# Minibinder variants against the F17 fimbrial protein

The target was the F17 fimbrial protein of Escherichia coli.

Target sequence: YDGKITFNGKVVDQTCSVTTESKNLTVKLPTVSANSLASSGKVVGLTPFTILLEGCNTPAVTGAQNVNAYFEPNANTDYTTGNLTNTASSGASNVQIQLLNADGVKAIKLGQAAAAQSVDTVAINDANVTLRYNAQYYATGVATAGDVTSTVNYTIAYQ

Starting binder sequence: MIKPSKFGISEEEFDEMFKKKLKRRFHEDVEYDVEEAKKEFPEFYEFVFSNYLVFKLGLSDDQIEEYLKQ

Backbone model:
């Protein structure tokens, strides 16, 4: 044979529902000065957000389970930085949106497979679960003034 | 406002961390007055505090919600 394809998957008896508010979430970052983004790797505009889950099965039903968001790669993914590119029309240059875990320090690496994306997991202990993340501006060079817009889809991943 | 010390958190340690989050959110070069910032940005303070309780102490959503109602 010339090659091998391996299919791996999992079937689980846990299914949380994403709340209506979380299905179409808008995260507004603060207005910042381009001076705060004056060289590659500079960051500013730290903005927490949450994804709310409901209707989860508790450990008494499913046993111990963890959950996290998996942020899906899309056309807005910079695979070198792991960030979202700016899609704003005539927007700021050399600025991306970086996602982070709840600590506001550990970056979420977009464009990686789920195991390598570095999203922290949350234990499912009751029917309601809050996933906590942050977003911020990330400079890829000397930023210029302008709008910053991007989008990402997510799915709920169980461990 | 419930103090971090209620959860065994050093207020000095928490205030230093909150100041870093203010710089990360607004301006790196500004020296924030933490007590004034808590009043000016109460929603951001609550997010930072709630996140800290989760990632540092492992508190549940119910425990955090009960705290925030006080």
């Amino acid at each position: 044979y010339d090659g091998k394809i391996t299919f791996n998957g999992k079937v689980v008896d846990q299914t949380c529902s994403v709340t209506t508010e979380s299905k179409n979430l808008t995260v507004k970052l603060p207005t910042v000065s381009a001076n705060s983004l004056a060289s590659s790797g500079k960051v500013v505009g730290l903005t927490p957000f949450t994804i709310l889950l409901e209707g989860c099965n508790t450990p008494a039903v499913t046993g111990a389970q963890n959950v996290n968001a998996y942020f899906e790669p899309n056309a807005n993914t910079d695979y070198t930085t792991g960030n979202l590119t700016n899609t704003a029309s005539s927007g700021a240059s050399n600025v991306q949106i970086q996602l982070l875990n709840a600590d506001g320090v550990k970056a979420i690496k977009l464009g990686q497979a789920a195991a390598a994306q570095s999203v922290d997991t949350v234990a499912i202990n009751d029917a309601n679960v809050t996933l906590r993340y942050n977003a911020q501006y990330y400079a890829t060079g000397v930023a210029t003034a302008g709008d910053v817009t991007s989008t990402v889809n997510y799915t709920i991943a169980y461990q | 406002m419930i103090k971090p010390s209620k959860f065994g958190i050093s207020e000095e340690e928490f205030d230093e961390m909150f100041k870093k989050k203010l710089k990360r959110r607004f301006h790196e070069d500004v020296e924030y007055d933490v007590e004034e910032a808590k009043k000016e940005f109460p929603e951001f303070y609550e997010f930072v505090f709630s996140n800290y309780l989760v990632f540092k102490l492992g508190l549940s959503d119910d425990q955090i919600e009960e705290y925030l109602k006080q």

All structures and effects on binding described here came from computational prediction, and none was measured in a laboratory.

1. Variant D62K behaved as an improved binder in the predictions, relative to the starting design. In the binder's helix 4, D62 had placed a negative charge near the target's D126. The lysine formed no lasting contact, so the gain probably came from relieving that repulsion. D62K was carried forward as the working design.

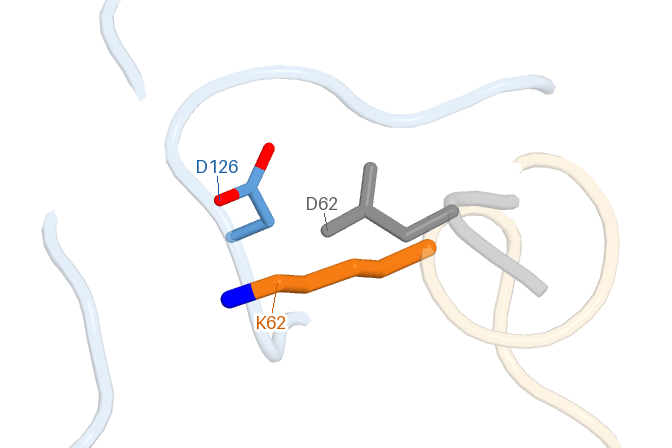
D62K is shown beside target D126, with the old side chain in gray, the new one in orange and the target in blue. In every panel, a dashed line is a polar contact in that particular model; some don't hold up in repeat predictions, and the text doesn't count them.

2. The predicted affinity for R24M was compromised. In helix 1, R24 had rested against target V43 and L46 and hydrogen-bonded to Q136 and the G104 backbone. Methionine preserved the main-chain bonds to target G45 and L46 and the packing against L46, but lost the rest. Binder K21 also came away from target L46, while binder F26 gained contact with target P30. The missing polar bonds of the arginine plausibly explained the decline, and R24 stayed.

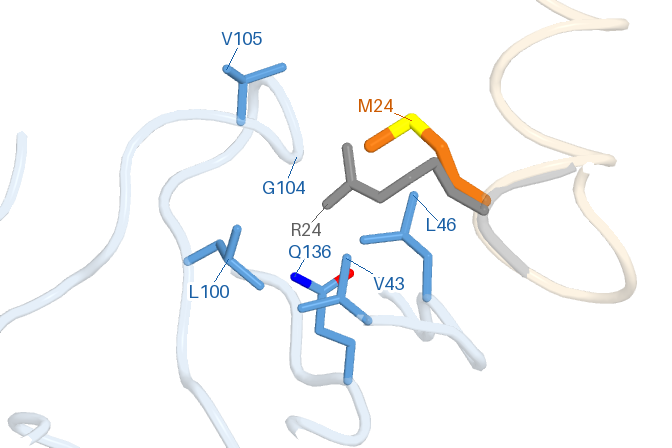
R24M is shown with target V43, L46, L100, G104, V105 and Q136.

3. One would expect the N51K variant to bind far more weakly than the working design. N51, in helix 3, had fitted against target A102 and R132 and hydrogen-bonded to the A102 backbone. With lysine, the binder could not be placed reliably. A longer, positive side chain may have both broken that bond and repelled R132, and the replacement was dropped.

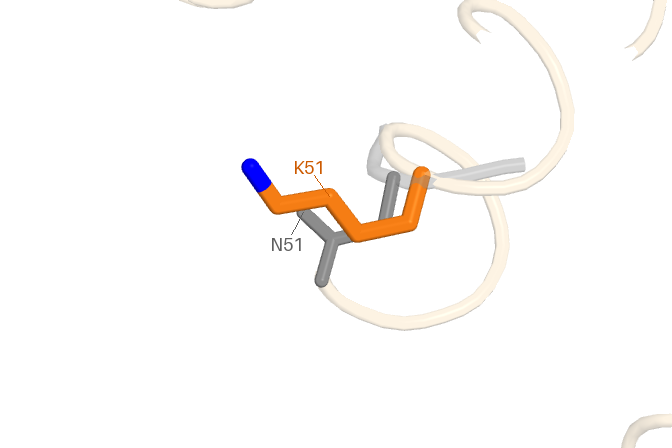
N51K is shown with the old binder laid onto the new pose and no target residue near enough to draw.

4. Variant I64Q was modelled as a severely compromised binder. I64, in helix 4, had made no persistent contact with the target, yet glutamine left the binding mode uncertain. The contacts did not explain this, although the isoleucine may have supported the binder's own hydrophobic core. I64 was retained.

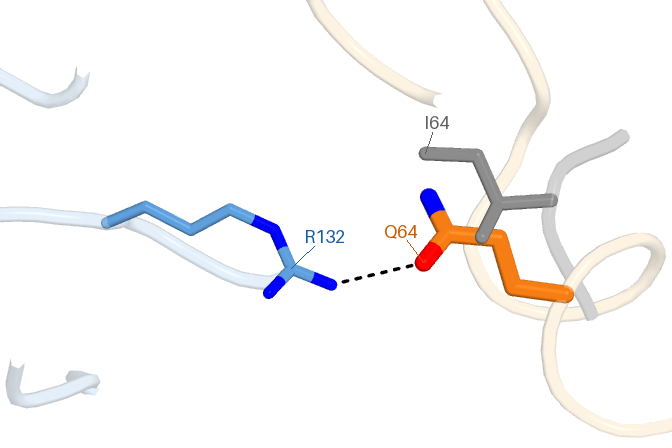
I64Q is shown with target R132.

5. The computed affinity for F47M was improved. The phenylalanine in helix 3 had lain against target P48, whereas methionine reached both P48 and F49. Its flexible, unbranched side chain probably followed this nonpolar surface better than a rigid ring could. F47M joined D62K in the working design.

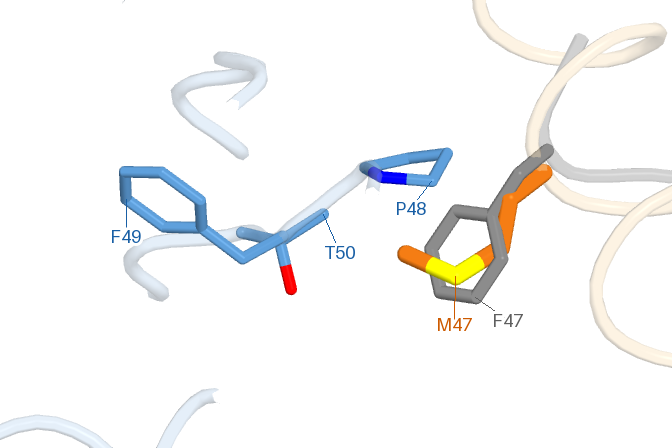
F47M is shown with target P48, F49 and T50.

6. The R25T variant would be expected to bind much more weakly than the working design. R25, in helix 1, had packed against target P30 and L46, hydrogen-bonded to T47 and the L46 backbone, and paired its main chain with that of G45. Threonine gave no dependable complex. It was presumably too short to span these partners, and its branched shape suits helices poorly. R25 stayed.

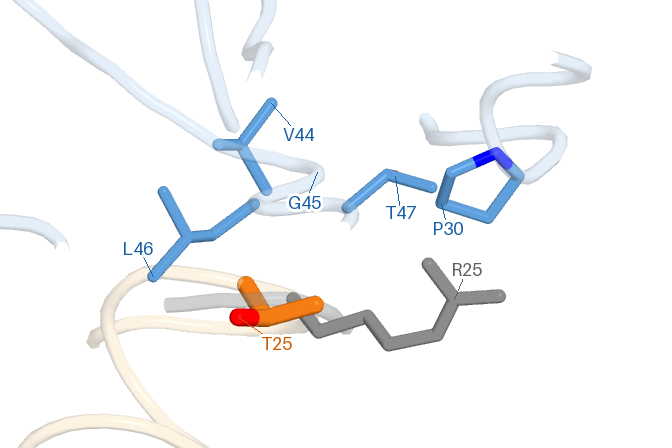
R25T is shown with target P30, V44, G45, L46 and T47.

7. Variant D61I behaved in the predictions as a greatly weakened binder. From helix 4, D61 had formed a salt bridge with target R132 and sat against T130, hydrogen-bonding to its side chain and backbone. Isoleucine could supply neither the charge nor the hydrogen bonds, which probably explained why no convincing arrangement emerged. The replacement was set aside.

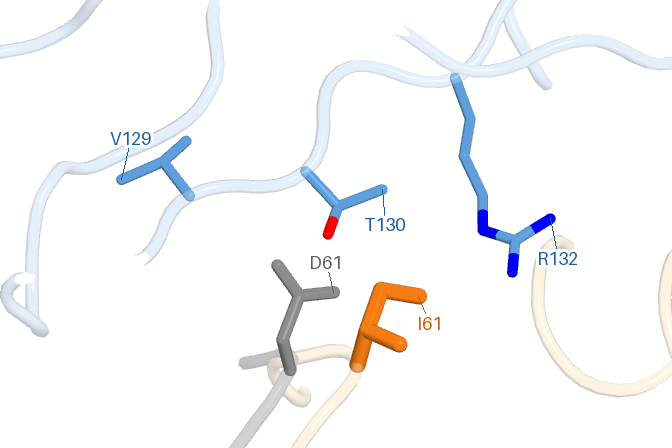
D61I is shown with target V129, T130 and R132.

8. The predicted affinity for S50D was slightly improved. Serine and aspartate at this helix 3 position both only grazed target R132. A negative charge near that arginine may have added a mild attraction, though no new contact appeared to confirm it. S50D entered the working design alongside F47M and D62K.

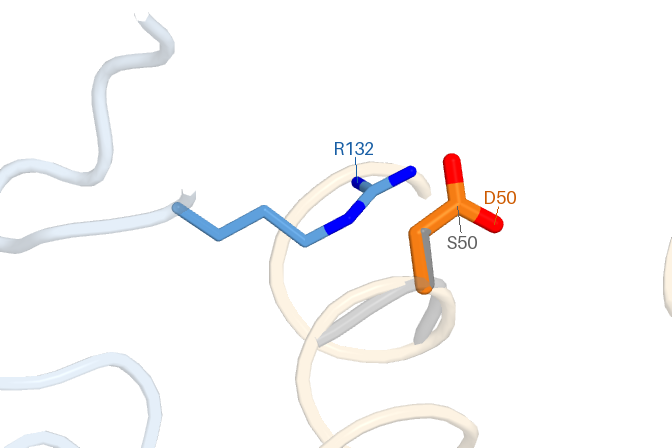
S50D is shown with target R132.

9. One would expect M47W to hold the target far less tightly than the working design did. M47 had fitted against target P48 and F49, but with tryptophan the binder had no well-defined position. The bulky double ring was probably more than this site could accommodate. M47 was kept.

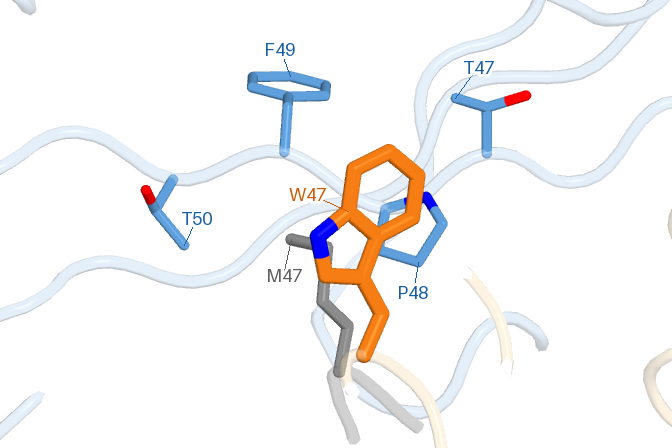
M47W is shown with target T47, P48, F49 and T50.

10. Variant M47Y was computed to be a badly compromised binder. The methionine's packing against target P48 and F49 again gave way to an uncertain complex. Tyrosine is smaller than tryptophan, so a rigid aromatic shape may have mattered as well as bulk. The working design was unchanged.

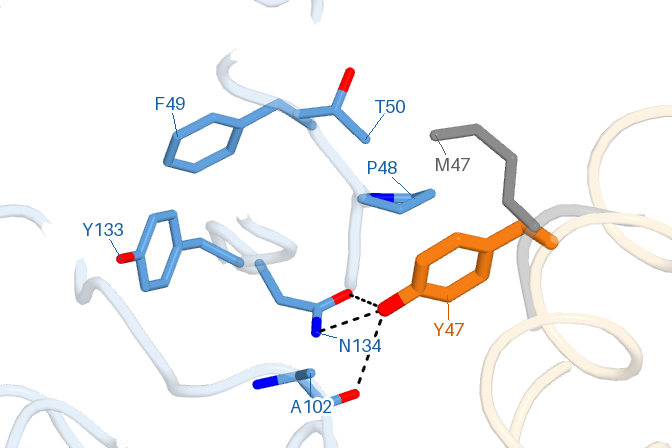
M47Y is shown with target P48, F49, T50, A102, Y133 and N134.

11. The modelled affinity for F55V was essentially unaltered. Both side chains, projecting from helix 3, lay against A102 and D103 in a target loop. A smaller hydrophobic group therefore seemed sufficient here. With no clear gain, the working design kept F55.

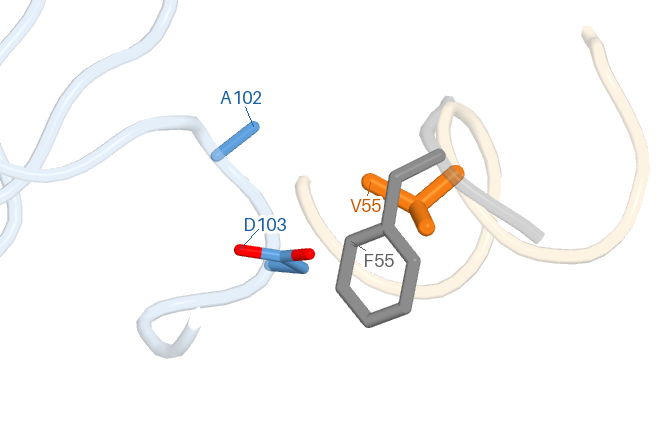
F55V is shown with target A102 and D103.

12. Compared with the working design, R25L would be expected to bind far more weakly. Leucine favors helices and offers nonpolar surface, but its side chain could not reproduce the arginine's hydrogen bonds to target T47 and the L46 backbone. The binder found no reliable placement, suggesting that hydrophobicity alone was insufficient. R25 remained.

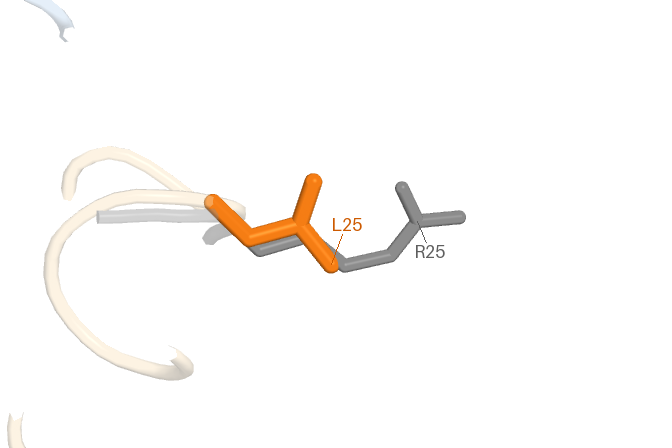
R25L is shown with the old binder laid onto the new pose and no target residue within drawing range.

13. Variant F26I behaved as a compromised binder in the modelling. F26, in helix 1, had only brushed target S36 and V44, and isoleucine touched these and P30 just as lightly. However, binder R24 lost its packing against target V43, so the cost may have been indirect. F26I was not carried forward.

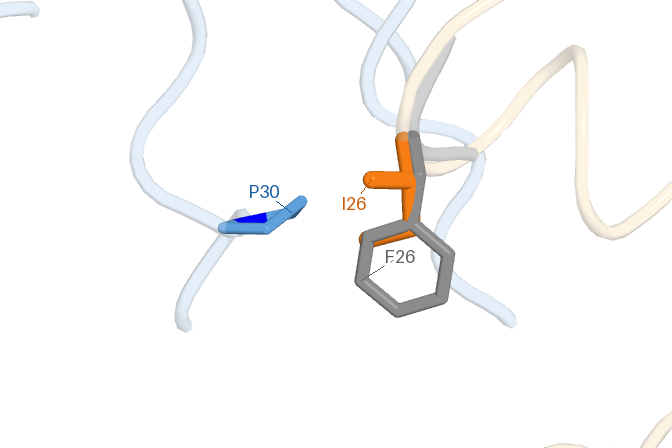
F26I is shown with target P30.

14. The predicted affinity for F26W was reduced. Tryptophan exchanged the faint contacts with target S36 and V44 for firmer packing against P30, while binder D61 lost a hydrogen bond to target T130. As with isoleucine, a contact elsewhere suffered, hinting that phenylalanine helped the binder sit well as a whole. F26 stayed.

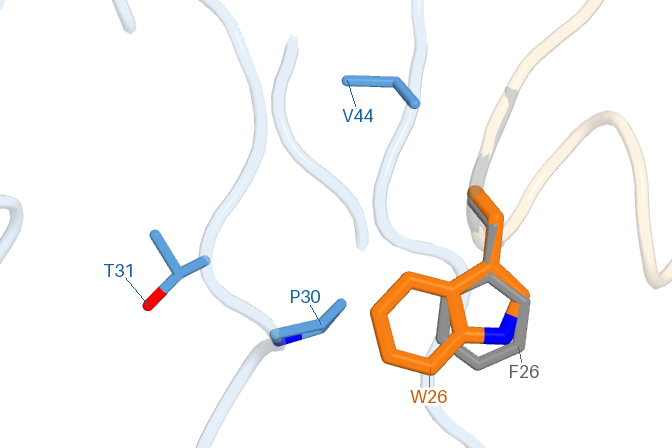
F26W is shown with target P30, T31 and V44.

15. One would expect the E28D variant to bind more weakly than the working design. E28, in a binder loop, had formed a salt bridge with target K42, whereas aspartate held no stable contact. The charge was the same, so the shorter side chain probably lacked the reach. Binder R24 also lost contact with target V43, and E28 was retained.

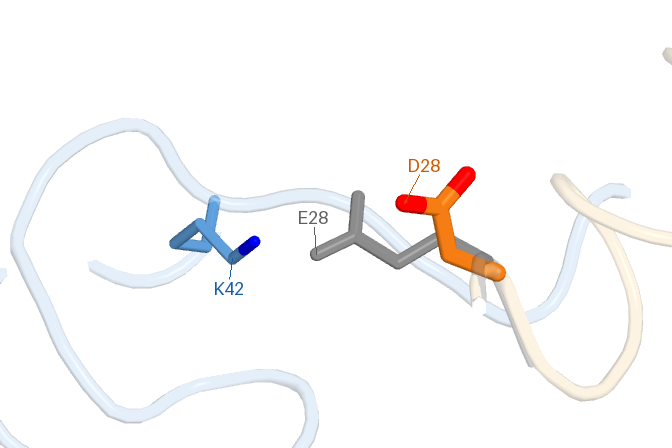
E28D is shown with target K42.

16. Variant M47F was predicted to be a much poorer binder. The restored phenylalanine lay against target P48 and T50 instead of P48 and F49. Binder K62 gained a salt bridge with target D126, but binder R24 came away from target V43. The direction agreed with variant 5, although the contacts did not clearly explain the larger effect now that D50 was present. M47 stayed.

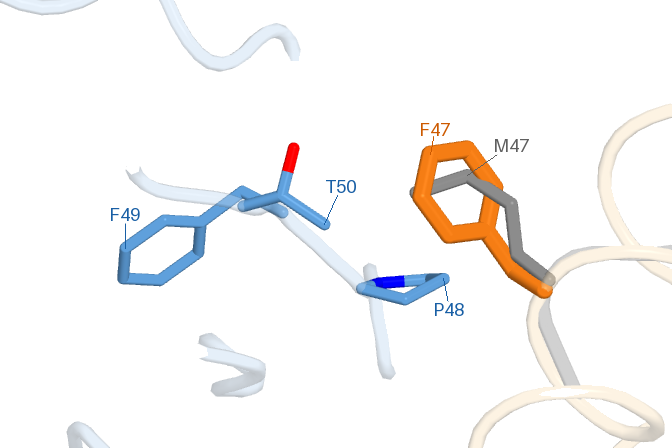
M47F is shown with target P48, F49 and T50.

17. The computed affinity for R25Q was severely compromised. The arginine's network around target P30, G45, L46 and T47 gave way to a complex with no trustworthy geometry. Glutamine can form hydrogen bonds but is shorter and uncharged, so polarity alone also appeared insufficient. The replacement was dropped.

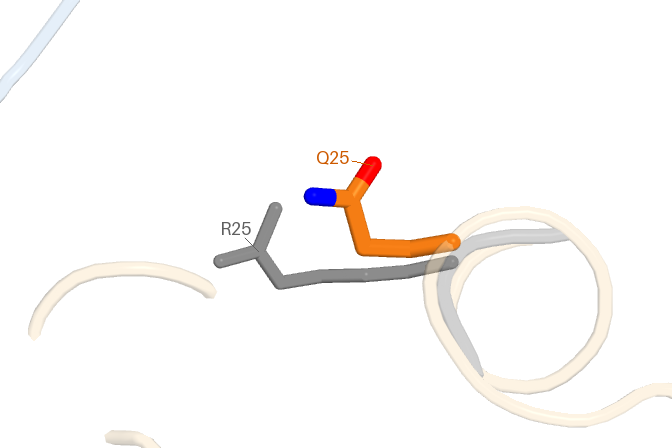
R25Q is shown with the old binder laid onto the new pose and no target residue close enough to include.

18. The R25K variant would be expected to bind less tightly than the working design. Lysine kept the main-chain bond to target G45 and the packing against L46, but lost the P30 contact and the hydrogen bonds to T47 and the L46 backbone. The penalty was milder than for threonine, leucine or glutamine. A long, positive side chain thus seemed to preserve the pose, with arginine's guanidinium group needed for the full network. R25 was kept.

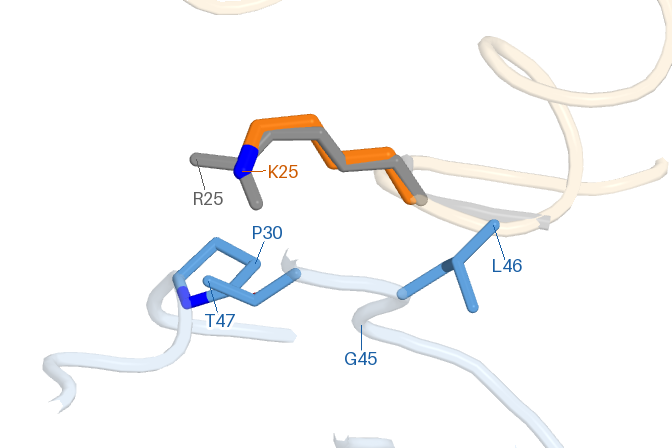
R25K is shown with target P30, G45, L46 and T47.

The best design overall combined F47M, S50D and D62K. It was predicted to bind far better than the starting design, with moderate confidence in its modelled interface.

Final binder sequence: MIKPSKFGISEEEFDEMFKKKLKRRFHEDVEYDVEEAKKEFPEFYEMVFDNYLVFKLGLSDKQIEEYLKQ

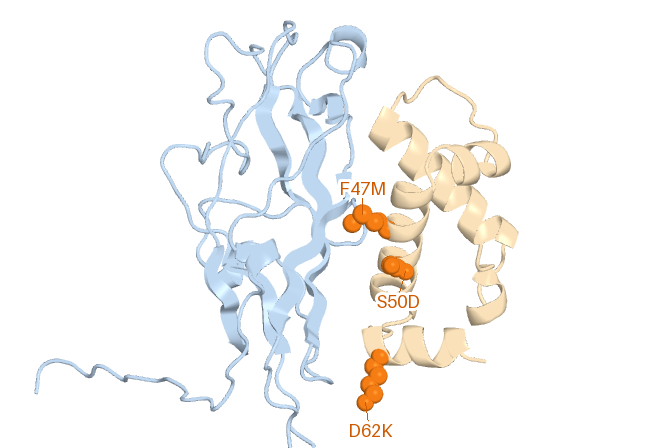
The whole final complex is shown with the target in pale blue, the binder in pale orange and the side chains that differ from the start as orange spheres.

The predictions favored arginines at binder positions 24 and 25, packing and hydrogen-bonding around the target's G45 and L46 loop. They also favored flexible M47 against target P48 and F49, compact, neutral N51 at target A102, acidic D61 at target T130 and R132, and E28 with the length to reach target K42. Aspartate at binder position 50 helped slightly, and either phenylalanine or valine served at 55. Binder K21, F44 and V54 also lined the interface but were not varied.

The predictions disfavored aromatic rings at binder position 47 and like charges facing each other, as with binder D62 near target D126 or, probably, binder K51 near target R132. They also favored keeping binder F26 and I64, whose replacements were costly even though these residues had little direct contact with the target.